The target is a DUF3006 domain-containing protein from Shouchella.

Target sequence: MMRFKAVVDRIEEDIATITIKDSDTEYEIRKSELPEGSQEGHWLLVEISDGIVKGIEKDLQETEAAKMRIQEKRAKLNTGNKSKFKK

Starting binder, a nanobody numbered sequentially along its chain: QVQLVESGGGLVQAGGSLRLSCTASGRSISKYAVAWFRQAPGKERDRVSAISPSGDSTWYHDSVKGRFTISRDNAKNTVYLQMNSLKPEDTAVYYCAAGQINPDGENSNALYWGQGTQVTVSS

Modelled complex:
Amino acid sequence: MMRFKAVVDRIEEDIATITIKDSDTEYEIRKSELPEGSQEGHWLLVEISDGIVKGIEKDLQETEAAKMRIQEKRAKLNTGNKSKFKK
Amino acid sequence: QVQLVESGGGLVQAGGSLRLSCTASGRSISKYAVAWFRQAPGKERDRVSAISPSGDSTWYHDSVKGRFTISRDNAKNTVYLQMNSLKPEDTAVYYCAAGQINPDGENSNALYWGQGTQVTVSS
Repeated sequence: MMRFKAVVDRIEEDIATITIKDSDTEYEIRKSELPEGSQEGHWLLVEISDGIVKGIEKDLQETEAAKMRIQEKRAKLNTGNKSKFKK
Repeated sequence: QVQLVESGGGLVQAGGSLRLSCTASGRSISKYAVAWFRQAPGKERDRVSAISPSGDSTWYHDSVKGRFTISRDNAKNTVYLQMNSLKPEDTAVYYCAAGQINPDGENSNALYWGQGTQVTVSS
């Protein structure tokens, strides 16, 4: 049994598609099997054996890291805009 | 999208045999675990057997062990349930279901279901 990082790629009605980190490999799971509060862009730790998802947990560290990268990009963009206008 | 169609049901005398087929269309069945379920009138739907995507792992409900055999032919996009030594209590509508999570007998996490095929075993 192997553990992988995966991201919630999309949720369409009742089916979520998750994508394995650094891979084109996708799995389809029922939305209700996602950890509570999971959304597109959230990261998971998944256990996979014989092509089947055996367990799913939140990857809070990777999810928070992704949020911080977005906030840092937005902060740099806003800083550049303020500097351009010299208020 | 996967569509599943069961076939091979019918009327058979106790002690007889039937082979059910579950054929997939739209996508390859090879990426999914497949399970057979059955539901008799007035009863809950019960899981009968399951098979992993590779076919290397199988599971059987105790009431059918030794009599039923699940198999798959991924080249034909089909999963089979060979039912031998049939009993009147095997009478039910049989459904196939496919998914990629939690094959081990608790909560079925099936994503796709067939419409069912009737199996009737007379005494």

All structures here are predicted, and each effect on binding is computed from them rather than measured.

## Variant 1: CDR2 and CDR3

Q: What does P53S + Q100V + P103I + L111N do to the starting nanobody?

A: It is expected to be a weaker binder, so the start remains the working design. Binder P53 lay against target G51 and I52, and binder L111 against target E28, I29 and R30. Binder Q100 rested on target Y27 and hydrogen-bonded to the backbones of target E28 and V53, while binder P103 had no consistent contact. The variant cannot be placed reliably, so its new contacts are unknown and no single change can be blamed.

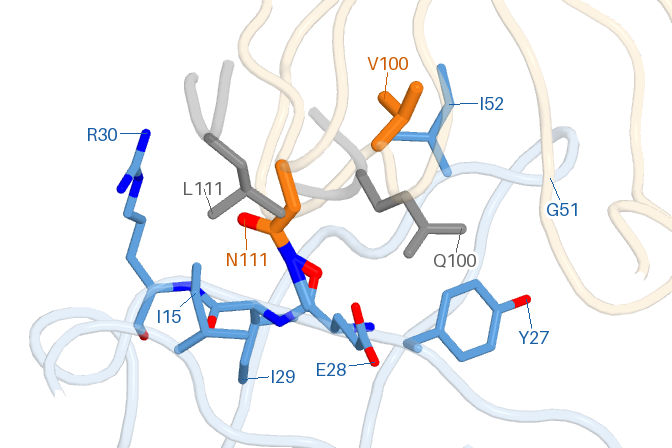
Q100V and L111N near target Y27, E28, I29 and R30, with old side chains gray, new ones orange and target residues blue. Each close-up shows one of several predicted models, with close polar atoms joined by dashes; the description keeps to bonds found in a majority of the models.

## Variant 2: position 101

Q: What happens with I101M in CDR3?

A: Computed binding goes up, and this becomes the working design. The isoleucine touched target E33 and V53. Methionine keeps both and adds target I29 and I56. Its longer, flexible side chain probably reaches hydrophobic surface that the branched isoleucine could not.

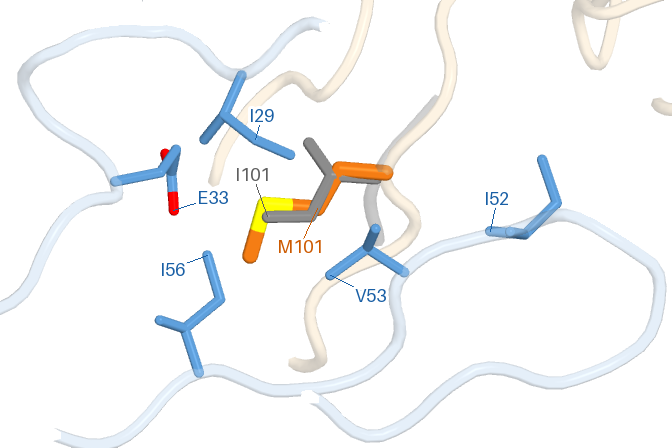
I101M with target I29, E33, I52, V53 and I56.

## Variant 3: CDR1 and CDR3

Q: How does K31Y + M101I + S108D + L111V fare?

A: The modelled interaction gets much weaker, and the working design stands. Binder K31 only grazed target G51, binder S108 had no regular partner, and binder L111 leaned on target E28 and R30. No dependable structure emerges. Undoing M101 probably costs something, given variant 2, but the other changes may also contribute.

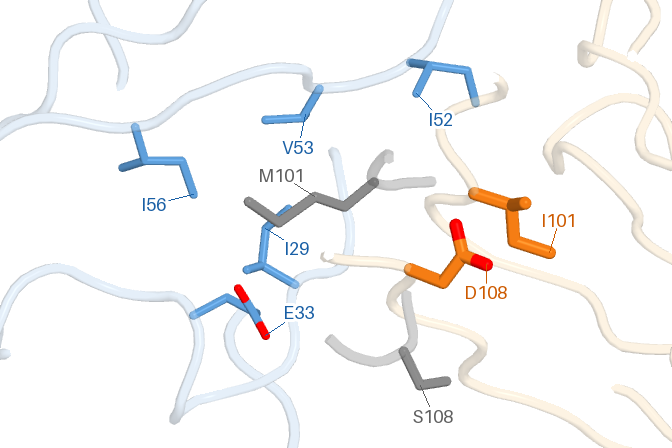
M101I and S108D, laid onto the earlier design's pose, with target I29, E33, V53 and I56.

## Variant 4: position 112

Q: What is the effect of Y112V in CDR3?

A: Computed binding drops sharply, so the tyrosine stays. It hydrogen-bonded to target E28, which valine's short, nonpolar side chain cannot do. The variant's position on the target is uncertain, and the missing hydroxyl, the missing ring or both could be responsible.

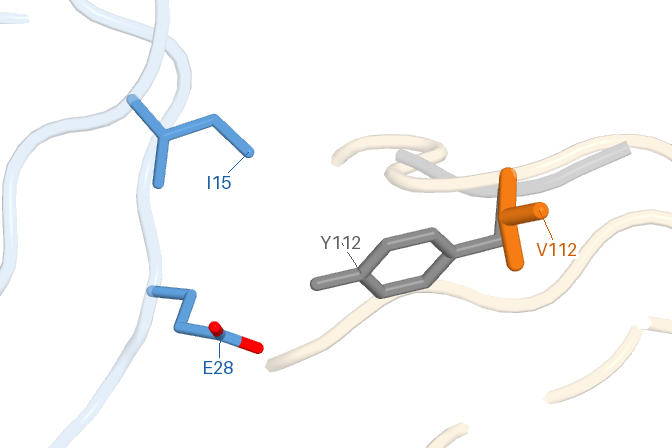
Y112V, laid onto the earlier design's pose, with target I15 and E28.

## Variant 5: all three loops

Q: What comes of Y32R + S57P + N107A + A110V?

A: This is expected to be a much weaker binder, with no trustworthy placement, and is set aside. Binder Y32 hydrogen-bonded to target E28, and the backbone of binder A110 to target R30. Binder S57 brushed target D50, and binder N107 had no lasting contact. Arginine could in principle pair with the glutamate, but it lacks tyrosine's shape, and proline may distort CDR2. Neither idea is tested separately.

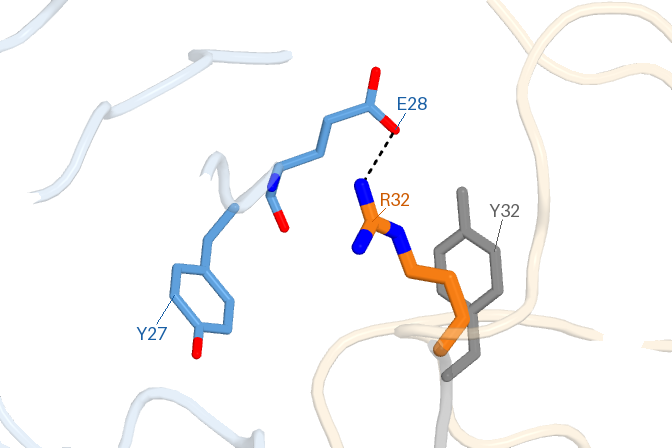
Y32R with target Y27 and E28.

## Variant 6: a charge at 111

Q: What does L111D do in CDR3?

A: The modelled interaction becomes far weaker, and leucine is retained. It sat against target E28 and R30, whose side chains have nonpolar stems despite their charged tips. Aspartate might seem a partner for that arginine, but the variant finds no clear binding position. It probably gives up nonpolar contact while bringing a negative charge near target E28.

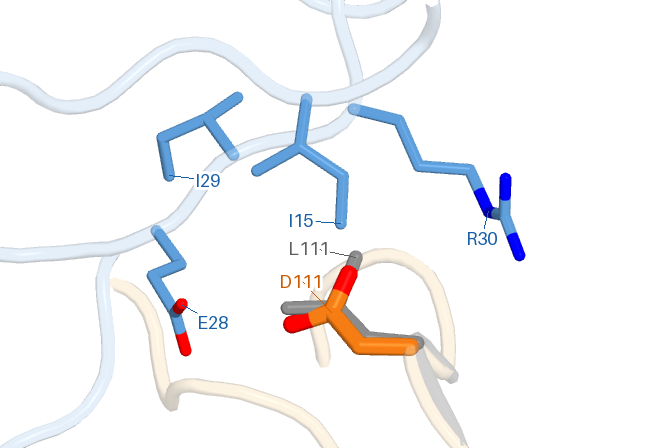
L111D, laid onto the earlier design's pose, with target I15, E28, I29 and R30.

## Variant 7: position 100

Q: How does the complex respond to Q100R in CDR3?

A: Computed binding falls steeply, leaving the working design as it is. Binder Q100 lay on target Y27, hydrogen-bonded to the backbone of target E28, and paired its own backbone with that of target V53. Arginine's contacts cannot be determined. The site probably depends on glutamine's length and neutral amide, and the nearby target acids do not appear to compensate.

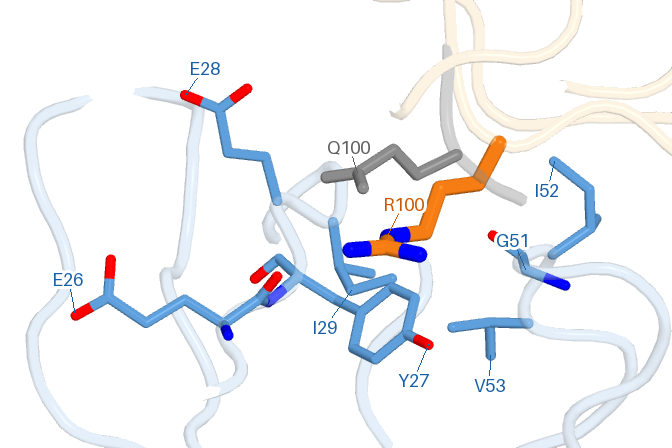
Q100R with target E26, Y27, E28 and V53.

## Variant 8: CDR1 and late CDR3

Q: What follows from R27K + S108Y + A110I + L111W?

A: A much weaker binder is expected, and none of these changes is kept. Binder R27 formed a salt bridge with target E28, and binder S108 had no settled contact. Binder A110 and L111 both met target R30, the leucine also touching target E28. Three larger side chains close together may crowd CDR3, but the predicted arrangement is too uncertain to show it.

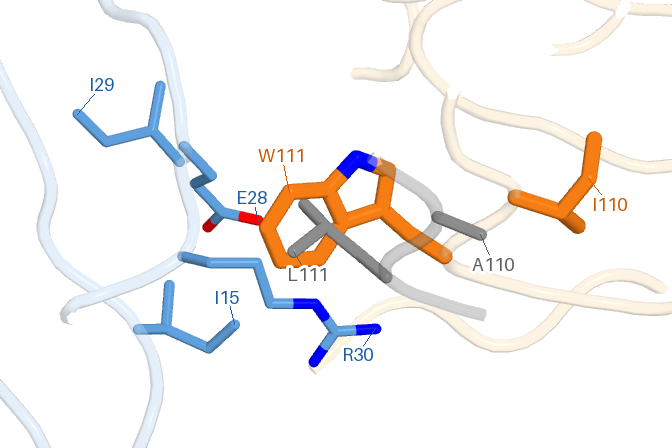
L111W and A110I with target I15, E28, I29 and R30.

## Variant 9: a ring at 111

Q: What about L111F alone?

A: The modelled interaction gets much weaker, so leucine stays. Its contacts with target E28 and R30 give way to no well-defined complex. Phenylalanine is hydrophobic too, so this result and L111D together suggest that the site needs a particular size and shape as well as a nonpolar side chain.

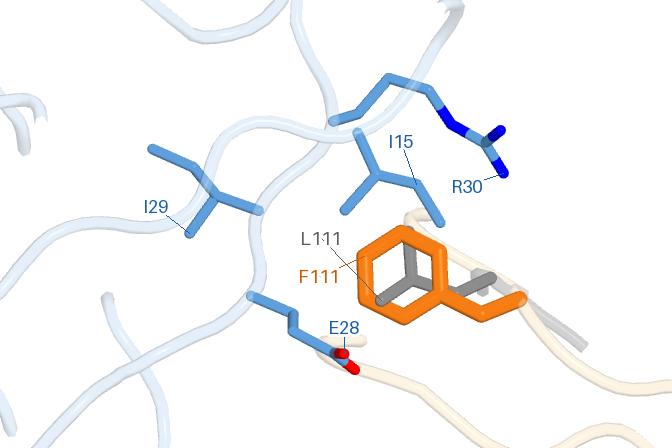
L111F with target I15, E28, I29 and R30.

## Variant 10: position 102

Q: What does N102E do in CDR3?

A: Computed binding rises, making this the working design. Binder N102 made a backbone-to-backbone hydrogen bond with target V53, whereas the glutamate forms a salt bridge with target K54. Elsewhere, binder K31 gains a salt bridge to target E28, binder Y112 loses its hydrogen bond to that residue, and binder L111 leaves target R30. The new charge pairs plausibly outweigh the losses.

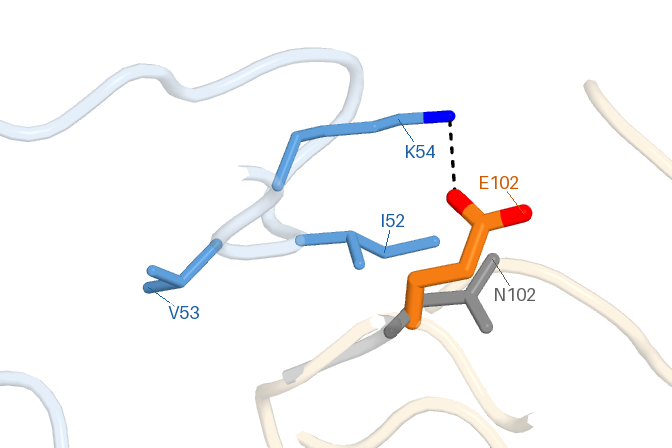
N102E with target I52, V53 and K54.

## Variant 11: position 31

Q: What is the result of K31R in CDR1?

A: The modelled interaction gets weaker, and the working design keeps lysine. The salt bridge to target E28 is replaced by a hydrogen bond to the backbone of target E26. Binder L111 regains target R30 but loses target I15, binder Y112 bonds to target E28 again, and binder N109 leaves target E33. Binder D56 also loses an unfavorable closeness to the like-charged target D50. In this setting, the lost salt bridge and packing may matter more than the gains.

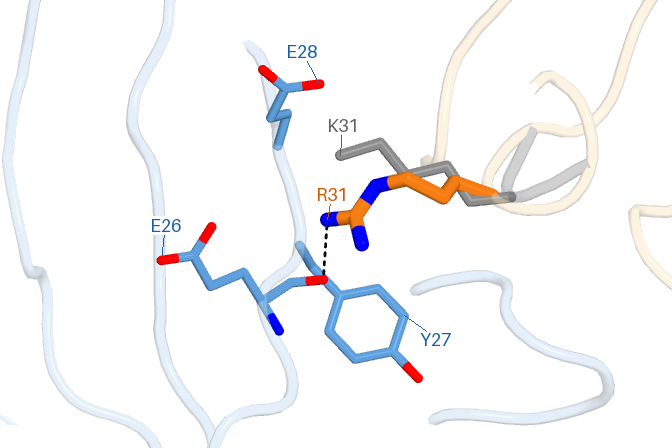
K31R with target E26, Y27 and E28.

## Variant 12: CDR1 and CDR2

Q: How does K31N + Y32K + A33Y + P53K turn out?

A: Computed binding goes far down, and the variant is dropped. Binder K31 and Y32 held target E28 by a salt bridge and a hydrogen bond. Binder A33 and P53 nestled against target I52, the proline also touching target G51. Larger residues may not fit there, but without a credible structure this cannot be separated from disruption around the glutamate.

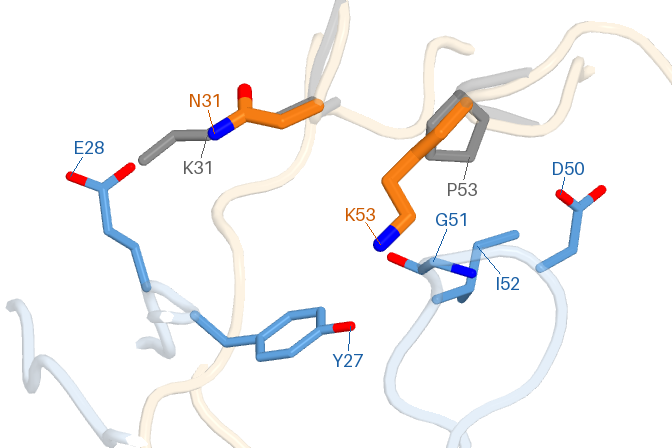
P53K and K31N, laid onto the earlier design's pose, with target Y27, E28, D50, G51 and I52.

## Variant 13: positions 27, 31, 110 and 111

Q: What happens with R27K + K31R + A110M + L111I?

A: It is expected to be a stronger binder and becomes the working design. Binder I111 touches target I15, I29 and R30, where leucine touched target I15 and E28. Binder M110 keeps the backbone hydrogen bond to target R30, and binder Y112 now both lies against and hydrogen-bonds to target E28.

Both CDR1 salt bridges to target E28 go: binder K27 only skims it, and binder R31 bonds to the backbone of target E26. Binder S52 and S54 lose hydrogen bonds to target D50, and binder P53 leaves target G51. A better CDR3 fit may offset all this, though no change is isolated. K31R alone lowered computed binding, so it either depends on its companions or is carried by them.

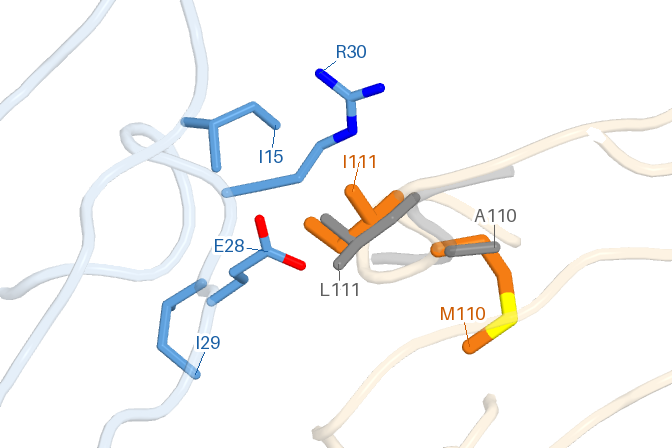
L111I and A110M with target I15, E28, I29 and R30.

## Variant 14: positions 31, 111 and 112

Q: What does R31G + I111M + Y112K bring?

A: The modelled interaction weakens greatly, and the working design is unchanged. The variant replaces the binder residues that met the target's E26 backbone, its I15, I29 and R30 patch, and its E28, respectively. It has no reliable placement. Losing the tyrosine is a plausible contributor, given Y112V, even though lysine's charge complements glutamate.

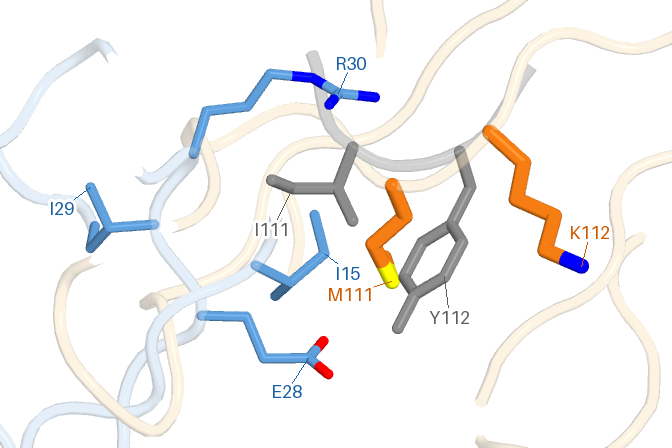
I111M and Y112K, laid onto the earlier design's pose, with target I15, E28, I29 and R30.

## Variant 15: CDR2 with 101 and 111

Q: Where does P53T + S57T + M101A + I111V lead?

A: Computed binding is much lower, so it is not carried forward. Binder P53 touched target I52, and binder S57 had only slight contact with target D50. Binder M101 covered target I29, E33, V53 and I56, and binder I111 met target I15, I29 and R30. Shrinking both CDR3 residues probably leaves hydrophobic surface uncovered, although no firm structure confirms this.

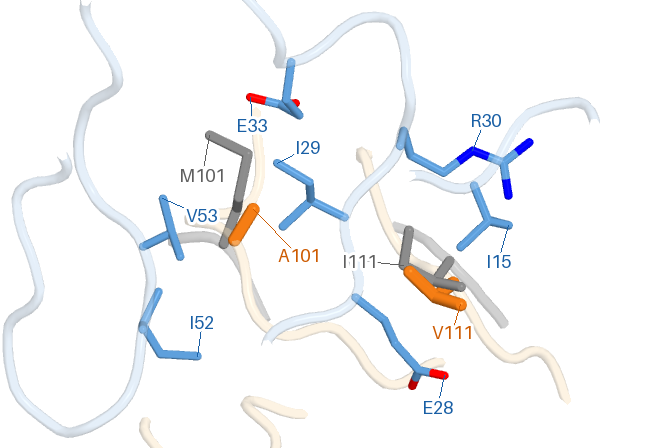
M101A and I111V with target I15, I29, R30, E33 and V53.

## Variant 16: positions 52, 104 and 105

Q: What is the effect of S52H + D104N + G105V?

A: The modelled interaction gets stronger, and these changes join the working design. None of the replaced residues had a persistent contact. Now binder H52 rests against target D50 and I52, binder N104 grazes target E33, and binder V105 still has no regular partner. Binder A33 loses target I52, and binder M101 loses target I56. The histidine ring's added contact and the removal of a negative charge near target E33 could each help, but their shares are unknown.

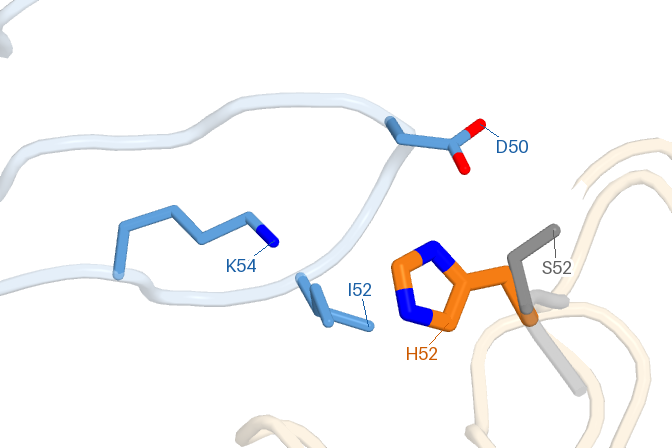
S52H with target D50, I52 and K54.

## The resulting design

Variant 16 is the best overall and is expected to be a much stronger binder than the start, with a confidently predicted interface. It carries R27K + K31R + S52H + I101M + N102E + D104N + G105V + A110M + L111I.

Final sequence: QVQLVESGGGLVQAGGSLRLSCTASGKSISRYAVAWFRQAPGKERDRVSAIHPSGDSTWYHDSVKGRFTISRDNAKNTVYLQMNSLKPEDTAVYYCAAGQMEPNVENSNMIYWGQGTQVTVSS

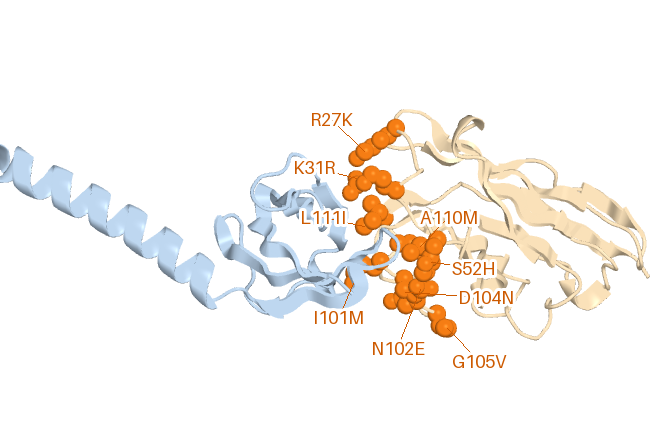
The whole final complex, with the target pale blue, the binder pale orange and side chains that differ from the start as orange spheres.

## What this target wants

The predictions favor a CDR3 fitted closely to the target's strands. At binder position 100, they favor glutamine against target Y27 and the backbones of target E28 and V53. Position 101 suits a long, flexible hydrophobic residue such as methionine, reaching target I29 and V53. Position 102 suits glutamate opposite target K54. The binder backbone at 110 bonds to target R30, and 111 suits leucine or isoleucine beside target I15 and E28 to R30.

Target E28 is a polar hub, hydrogen-bonded by binder Y32 and Y112 and, in the final structure, salt-bridged by binder K27. Binder H52 and P53 cover target I52, though their individual contributions are untested.

The predictions argue against arginine at binder position 100, aspartate or phenylalanine at 111, and valine at 112. Even an exchange that keeps the charge, such as K31R, can shift contacts across the interface and needs judging alongside the changes that accompany it.